Target: DUF2283 domain-containing protein from Gemmatimonadota.

Target sequence: MPKDRAIFQDEQERSWLVEIQYGHPSPTELGIYAARFQCPEDPAEPVRVGFIQIDAIEQDDEEALRDALAESDPASAIG

Starting nanobody, numbered sequentially along the chain: EVQLLESGGGEVQPGGSLRLSCAASGFTSGILMESWYRQAPGKQREWVSVIYSSGNTEYAESVKGRFTISRDNAKNTLYLQMSSLRAEDTAVYYCAKPVRKTRYTGRQYWGQGTLVTVKP

A model of the two together, with the target as the first chain:
Amino acid sequence: MPKDRAIFQDEQERSWLVEIQYGHPSPTELGIYAARFQCPEDPAEPVRVGFIQIDAIEQDDEEALRDALAESDPASAIG
Amino acid sequence: EVQLLESGGGEVQPGGSLRLSCAASGFTSGILMESWYRQAPGKQREWVSVIYSSGNTEYAESVKGRFTISRDNAKNTLYLQMSSLRAEDTAVYYCAKPVRKTRYTGRQYWGQGTLVTVKP
Repeated sequence: MPKDRAIFQDEQERSWLVEIQYGHPSPTELGIYAARFQCPEDPAEPVRVGFIQIDAIEQDDEEALRDALAESDPASAIG
Repeated sequence: EVQLLESGGGEVQPGGSLRLSCAASGFTSGILMESWYRQAPGKQREWVSVIYSSGNTEYAESVKGRFTISRDNAKNTLYLQMSSLRAEDTAVYYCAKPVRKTRYTGRQYWGQGTLVTVKP
């Protein structure tokens, strides 16, 4: 089973869940997928959306996951 | 700065045609694909079509056979040719381009949208 989610901590030691968004167009031939980020510890934090290289998830590459989080947008702002 | 500007929307009778354009500026490199989305009143924004850097295309089932996505690289412009339009195609149409920011990450850029109204 390919790994398609990871848990990582941001620089404020809050836990984030990142998950691949299947059914959303993604340039998967480059290993890049649409992804969503959630912070369960803070329900006021909005769900965020972005794109991430699958290797970052598969390898639990915390630096890459934090960078992807920093480049993400709140899901509510995509309107 | 990076900007996307849609145009070509308007009012049309059922069965009619429109061609939407999306002019891009400020982009340098790292574009991963180009897409059209739409948002009907009271509904969530939904994906319509995508064209990949390879030239391959995909369409949402609701528009297959009626809509065609294409790109003019010389003009840095994305198109959506819409035909056999129906009332349910009424929506604001947005173009979107994810741009690679690092080798691991990308950010989605959106235009302001162009309204398509198909009269009942």

All structures and binding outcomes here are computed predictions, and none comes from an assay.

## Variant 1

With Y to F at position 104 and R to G at position 107, both in CDR3, predicted binding worsens. The first substitution removes a hydroxyl and the second a long, positive side chain. Neither the start nor the variant can be placed reliably on the target, so contacts offer no explanation. The start remains the working design.

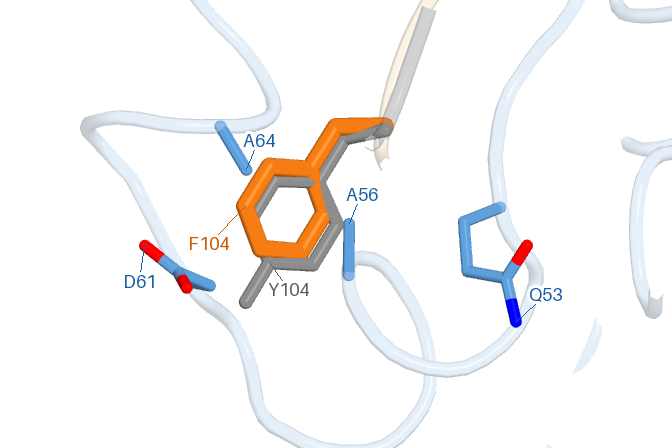
Y to F at position 104, with the old side chain gray, the new one orange, and target Q53, A56, D61 and A64 blue. Here and below, any dashes link polar atoms that lie close in one sampled model; the discussion ignores those that don't recur across predictions.

## Variant 2

For R to H at position 103 and T to I at position 105, both in CDR3, modelled binding probably persists unchanged. The loop becomes less positive and more hydrophobic, but its placement is still uncertain. Neither substitution is kept.

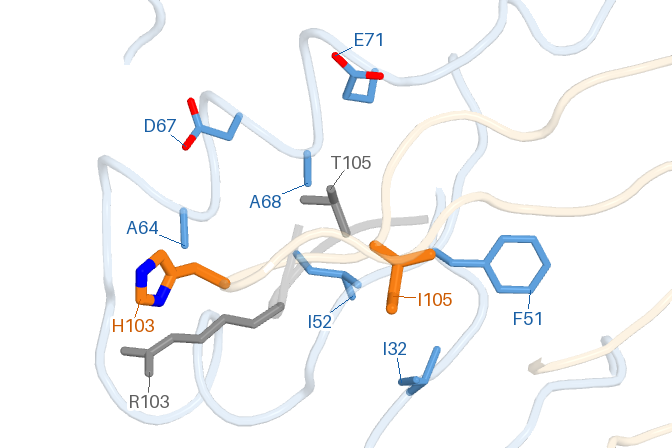
T to I at position 105 and R to H at position 103, with target F51, D67, A68 and E71.

## Variant 3

Per the model, V to M at position 50 in CDR2, together with T to I at position 105, probably impairs recognition of the target. There is again no dependable complex to inspect. The longer methionine may be the liability, though it is not tested alone. The start stays.

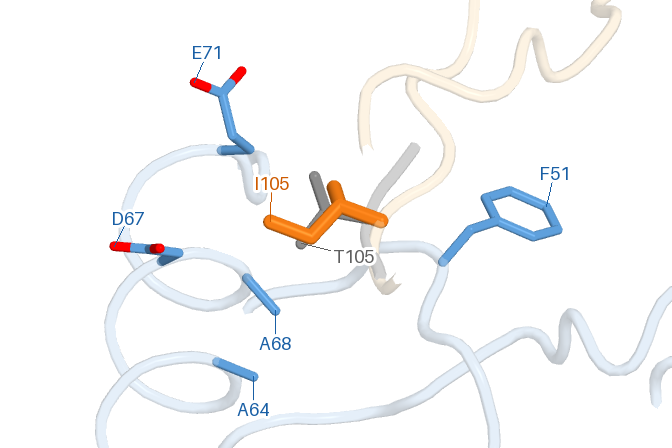
T to I at position 105, with target A64, D67, A68 and E71.

## Variant 4

Grafting T to V at position 105 onto the working design greatly improves its predicted grip. A well-defined complex appears, with binder V105 resting against D67, A68 and E71 on a target helix.

Valine keeps threonine's branched shape but has a methyl in place of the hydroxyl, which probably suits A68 and the carbon portions of the two acidic side chains. Isoleucine brings no such gain in variants 2 and 3, perhaps because of its extra carbon or the accompanying substitutions. This variant becomes the working design.

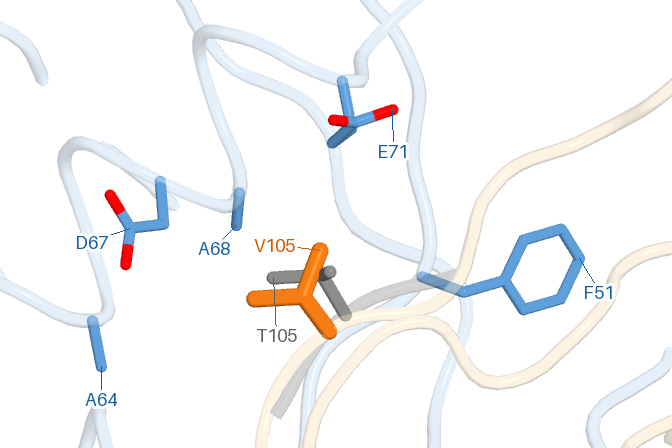
T to V at position 105, with target A64, D67, A68 and E71.

## Variant 5

M to P at position 33 in CDR1, with Y to R at position 104, is expected to leave the binder far less able to bind. Binder M33 lies against target P25, S26, P27 and F51, whereas proline makes no lasting contact. Binder L32 and V50 also lose packing, although new contacts form with target P27 and E29.

R104 keeps the backbone hydrogen bond to target Q53 and adds hydrogen bonds to Q53 and Q59 and a salt bridge to D61. Losing methionine's hydrophobic packing therefore seems the likelier cause. Both substitutions are dropped.

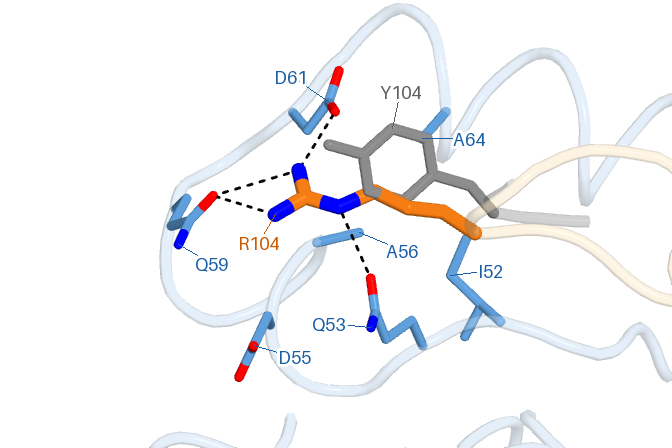
Y to R at position 104, with target Q53, D55, Q59 and D61.

## Variant 6

The binder bearing Q to R at position 108 in CDR3 is predicted to underperform the working design by a wide margin. Either side chain lies against target F51, and the added charge finds no salt-bridge partner. Binder Y104 loses its packing against target Q53, while binder Y52 gains contacts with target S26 and P27. These shifts hardly explain so large a drop. Q108 stays.

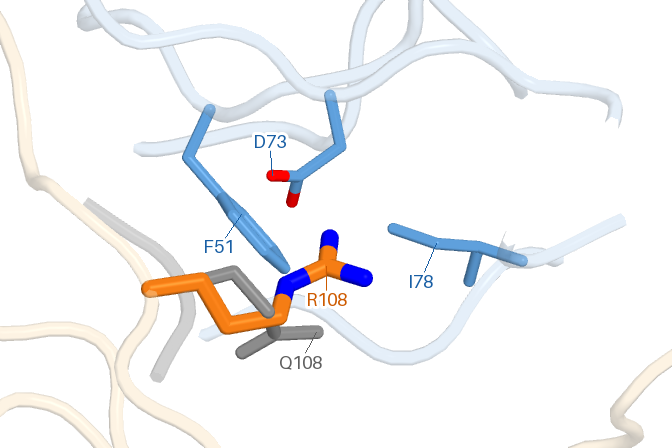
Q to R at position 108, with target F51, D73 and I78.

## Variant 7

With K to R at position 101 in CDR3, computed binding worsens. Both side chains only graze target E71, and binder R107 stops packing against that glutamate. In this setting, the bulkier guanidinium may disturb R107 without adding a useful contact of its own. The working design is unchanged.

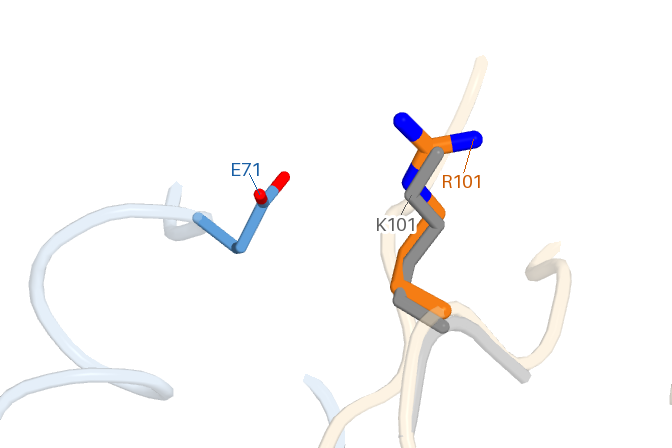
K to R at position 101, with target E71.

## Variant 8

For E to Q at position 58 in CDR2, Y to F at position 104 and R to N at position 107, modelled binding probably deteriorates sharply. The complex is no longer well defined.

In the working design, E58 only brushes target P25, Y104 sits against target Q53, A56 and A64, and R107 holds target E71 through a salt bridge and a hydrogen bond to its backbone. Short, neutral asparagine cannot make that bridge, a plausible but unisolated cause. All three substitutions are discarded.

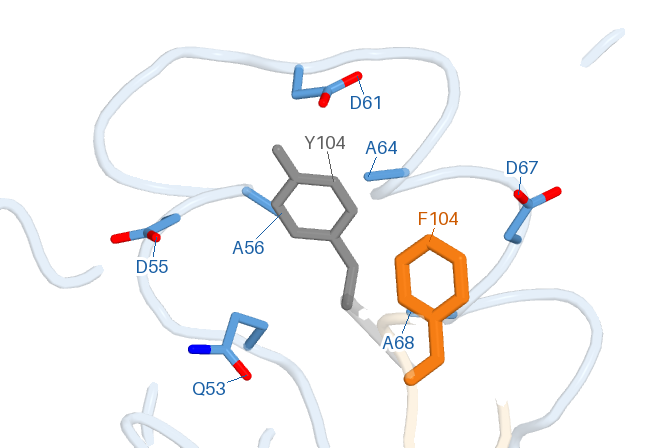
Y to F at position 104, with target Q53, A56, D61 and A64.

## Variant 9

Per the model, combining Y to P at position 52 in CDR2 with R to I at position 100 and V to Y at position 105 in CDR3 probably impairs recognition severely. No reliable placement survives.

Beforehand, binder Y52 skims target P25 and S26, and binder R100 leans on target I32. Tyrosine may be too large for valine's place on the helix, and proline may distort CDR2, but the effects cannot be separated. None is kept.

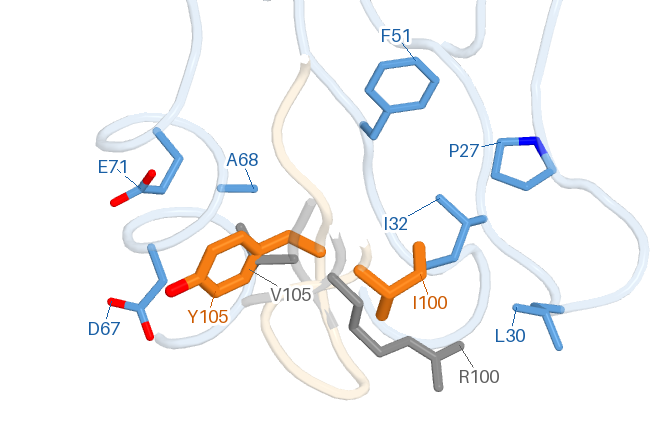
V to Y at position 105 and R to I at position 100, with target I32, D67, A68 and E71.

## Variant 10

Grafting P to V at position 98, K to R at position 101 and Y to K at position 104 onto the working design's CDR3 improves its predicted grip. V98 meets target F51, as proline does. R101 now packs against target E71 and forms a salt bridge with it. K104 gives up contact with target A56 but keeps the backbone bond to Q53 and pairs with D55 and D61.

Better charge matching to this acidic surface is a likely reason. Since R101 alone is unfavorable in variant 7, its role appears to depend on its companions. All three enter the working design.

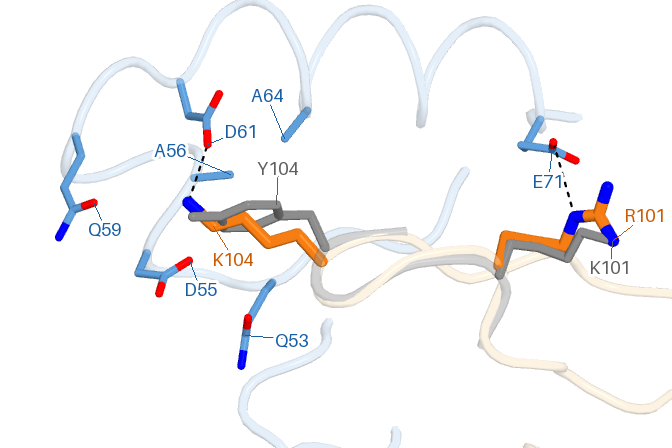
Y to K at position 104 and K to R at position 101, with target Q53, D55, D61 and E71.

## Variant 11

L to A at position 32 in CDR1, Y to T at position 52 and R to H at position 101 are expected to leave the binder less able to bind. A32 still reaches target P27 but loses L30. T52 trades tyrosine's packing against target S26 and P27 for a hydrogen bond and packing with E29. H101 replaces the salt bridge to target E71 with a hydrogen bond.

Binder M33 also loses target F51, so reduced hydrophobic contact may outweigh the polar gains. The variant is set aside.

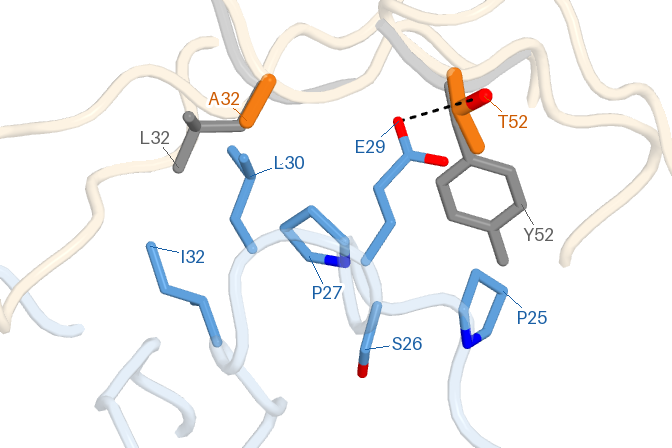
L to A at position 32 and Y to T at position 52, with target S26, P27, E29 and L30.

## Variant 12

The binder bearing G to R at position 106 in CDR3 falls far below the working design in predicted binding. Glycine makes a main-chain hydrogen bond with the backbone of target F51. Arginine lies against target I32 and F51 but loses that bond, and binder L32 and M33 both lose target P27. Having no side chain probably lets glycine approach the target strand closely enough to pair with it. G106 stays.

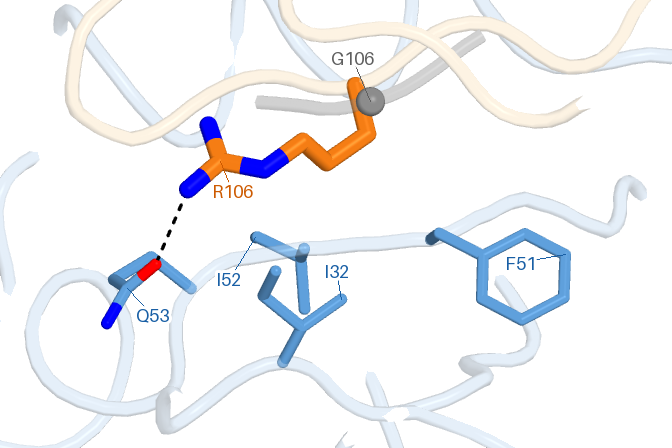
G to R at position 106, with target I32, F51, I52 and Q53.

## Variant 13

With Y to W at position 52, S to G at position 53 and S to K at position 54, all in CDR2, predicted binding worsens. W52 hydrogen-bonds to the backbone of target S26 but lacks tyrosine's packing against S26 and P27. G53 gives up faint contacts with target E29 and L30, and K54 forms no salt bridge with E29. Lost packing may be the cost. None is carried forward.

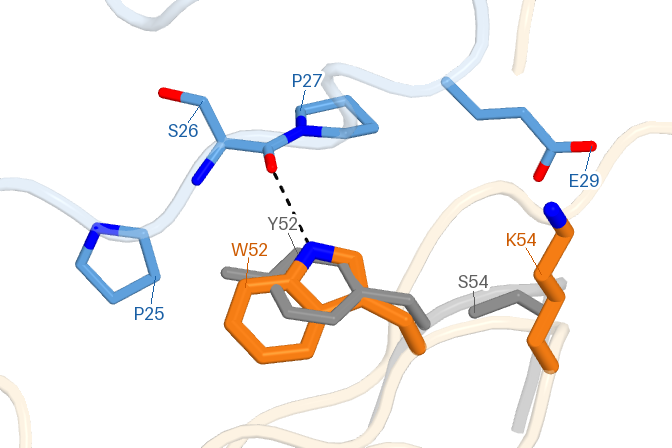
Y to W at position 52 and S to K at position 54, with target P25, S26, P27 and E29.

## Variant 14

For L to W at position 32, R to L at position 100 and V to H at position 105, computed binding probably deteriorates. W32 keeps target L30 but exchanges P27 for I32, and L100 loses arginine's marginal contacts. H105 stays against target D67 and A68, reaches I52 and hydrogen-bonds to E71. The larger rings may fit less well than leucine and valine, though no single cause stands out. The working design stands.

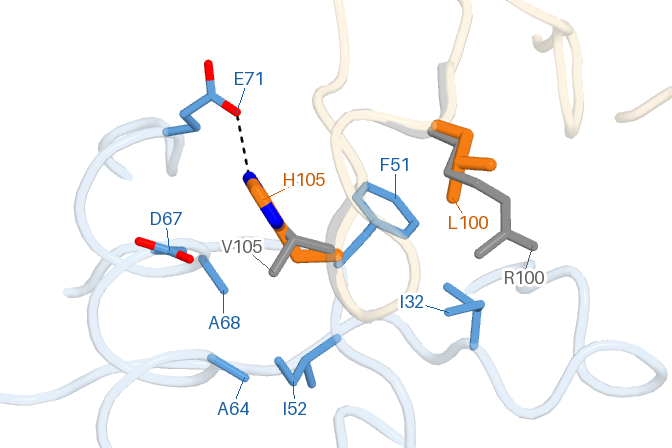
V to H at position 105 and R to L at position 100, with target I32, I52, D67, A68 and E71.

## Variant 15

Per the model, Y to W at position 52 alone probably impairs recognition. Tryptophan keeps target P27 and exchanges packing against S26 for a hydrogen bond to its backbone. Elsewhere, binder Y37 loses its hydrogen bond to target H24, and binder K104 its bridge to target D55. The larger ring may nudge the binder out of position. Y52 stays.

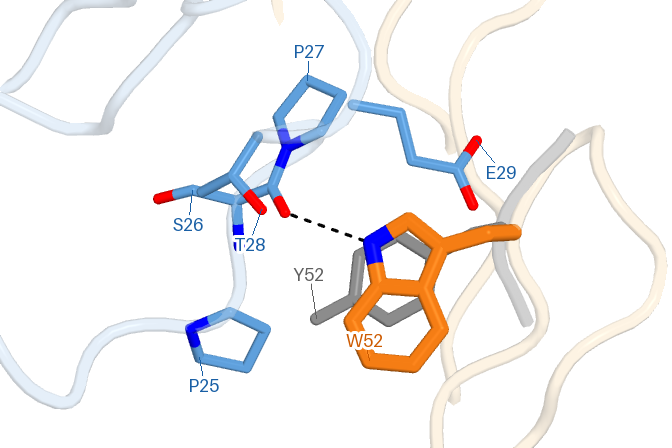
Y to W at position 52, with target P25, S26, P27 and E29.

## Variant 16

Grafting L to I at position 32 and R to H at position 101 onto the working design leaves its predicted grip about the same. Isoleucine preserves leucine's contacts with target P27 and L30, while histidine holds target E71 by a hydrogen bond instead of a salt bridge. This tolerance suggests that the loss in variant 11 owes more to positions 32 and 52. Neither substitution is adopted.

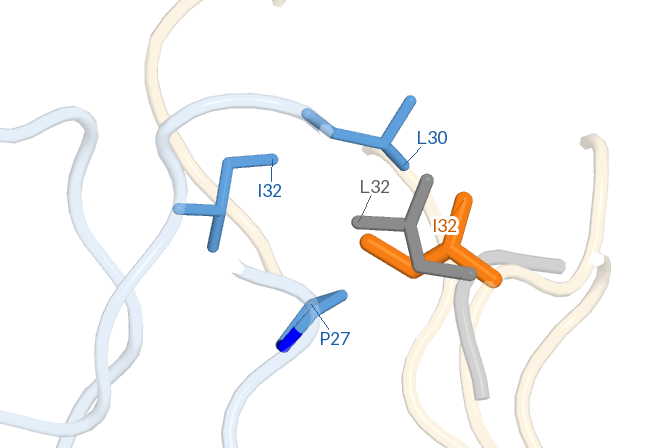
L to I at binder position 32, with target P27, L30 and I32.

## Variant 17

R to P at position 103 with Q to R at position 108 is expected to leave the binder better able to bind. R103 only grazes target Q53 and D55, so proline sacrifices little and may stiffen CDR3. R108 keeps target F51 and forms a salt bridge with D73, which is absent in variant 6. Binder framework residue R45 gains packing against target A77.

Proline or the substitutions from variant 10 may position R108 for this pairing. Binder K104 loses its bridge to target D55, so that contact appears dispensable. Both substitutions are kept.

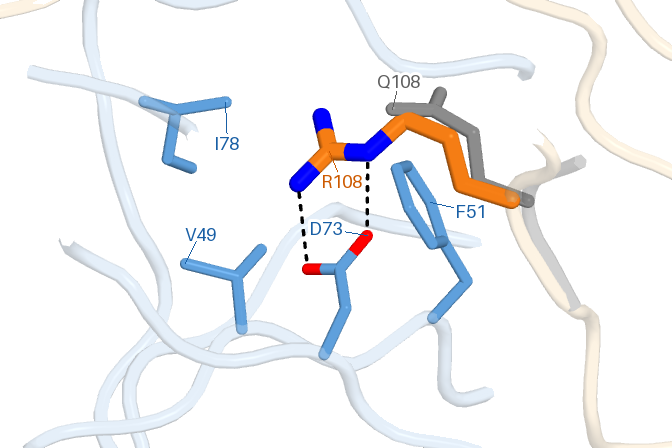
Q to R at position 108, with target V49, F51, D73 and I78.

## What the predictions favor

Variant 17 is the best design overall, with a confidently modelled interface and far better predicted binding than the start. Its new residues, all in CDR3, are V98, R101, P103, K104, V105 and R108.

Final sequence: EVQLLESGGGEVQPGGSLRLSCAASGFTSGILMESWYRQAPGKQREWVSVIYSSGNTEYAESVKGRFTISRDNAKNTLYLQMSSLRAEDTAVYYCAKVVRRTPKVGRRYWGQGTLVTVKP

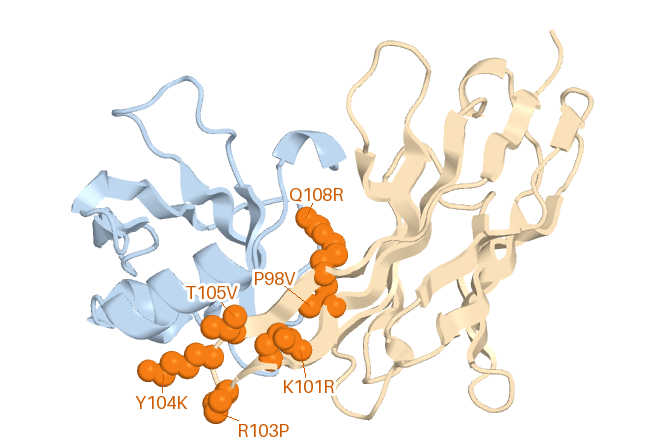
The whole final complex, with the target pale blue, the binder pale orange and side chains that differ from the start as orange spheres.

The predictions favor a CDR3 that lies close against the target's strand and helix. The clearest preferences are a compact, nonpolar valine at binder position 105, against target D67, A68 and E71, and glycine at 106. The backbones of binder positions 106 and 104 pair with target F51 and Q53, respectively.

Around this core, positive side chains are favored where they reach an acidic partner: binder K104 with target D61, R101 and R107 with E71, and R108 with D73. Context matters, since R101 and R108 each lower predicted binding when introduced alone, and histidine appears tolerated at 101.

The target loop from P25 to L30 suits hydrophobic cover from the binder: leucine or isoleucine at 32, methionine at 33 and tyrosine at 52, supported by W47 and V50. Binder M33, V98 and R108 share target F51, while framework Y37, R45 and W110 gather around target I78.

The predictions argue directly against arginine at 106 and tryptophan at 52. Less certainly, because these changes appear only in combinations, they disfavor proline at 33 or 52, alanine or tryptophan at 32, aromatic rings at 105 and the loss of R107.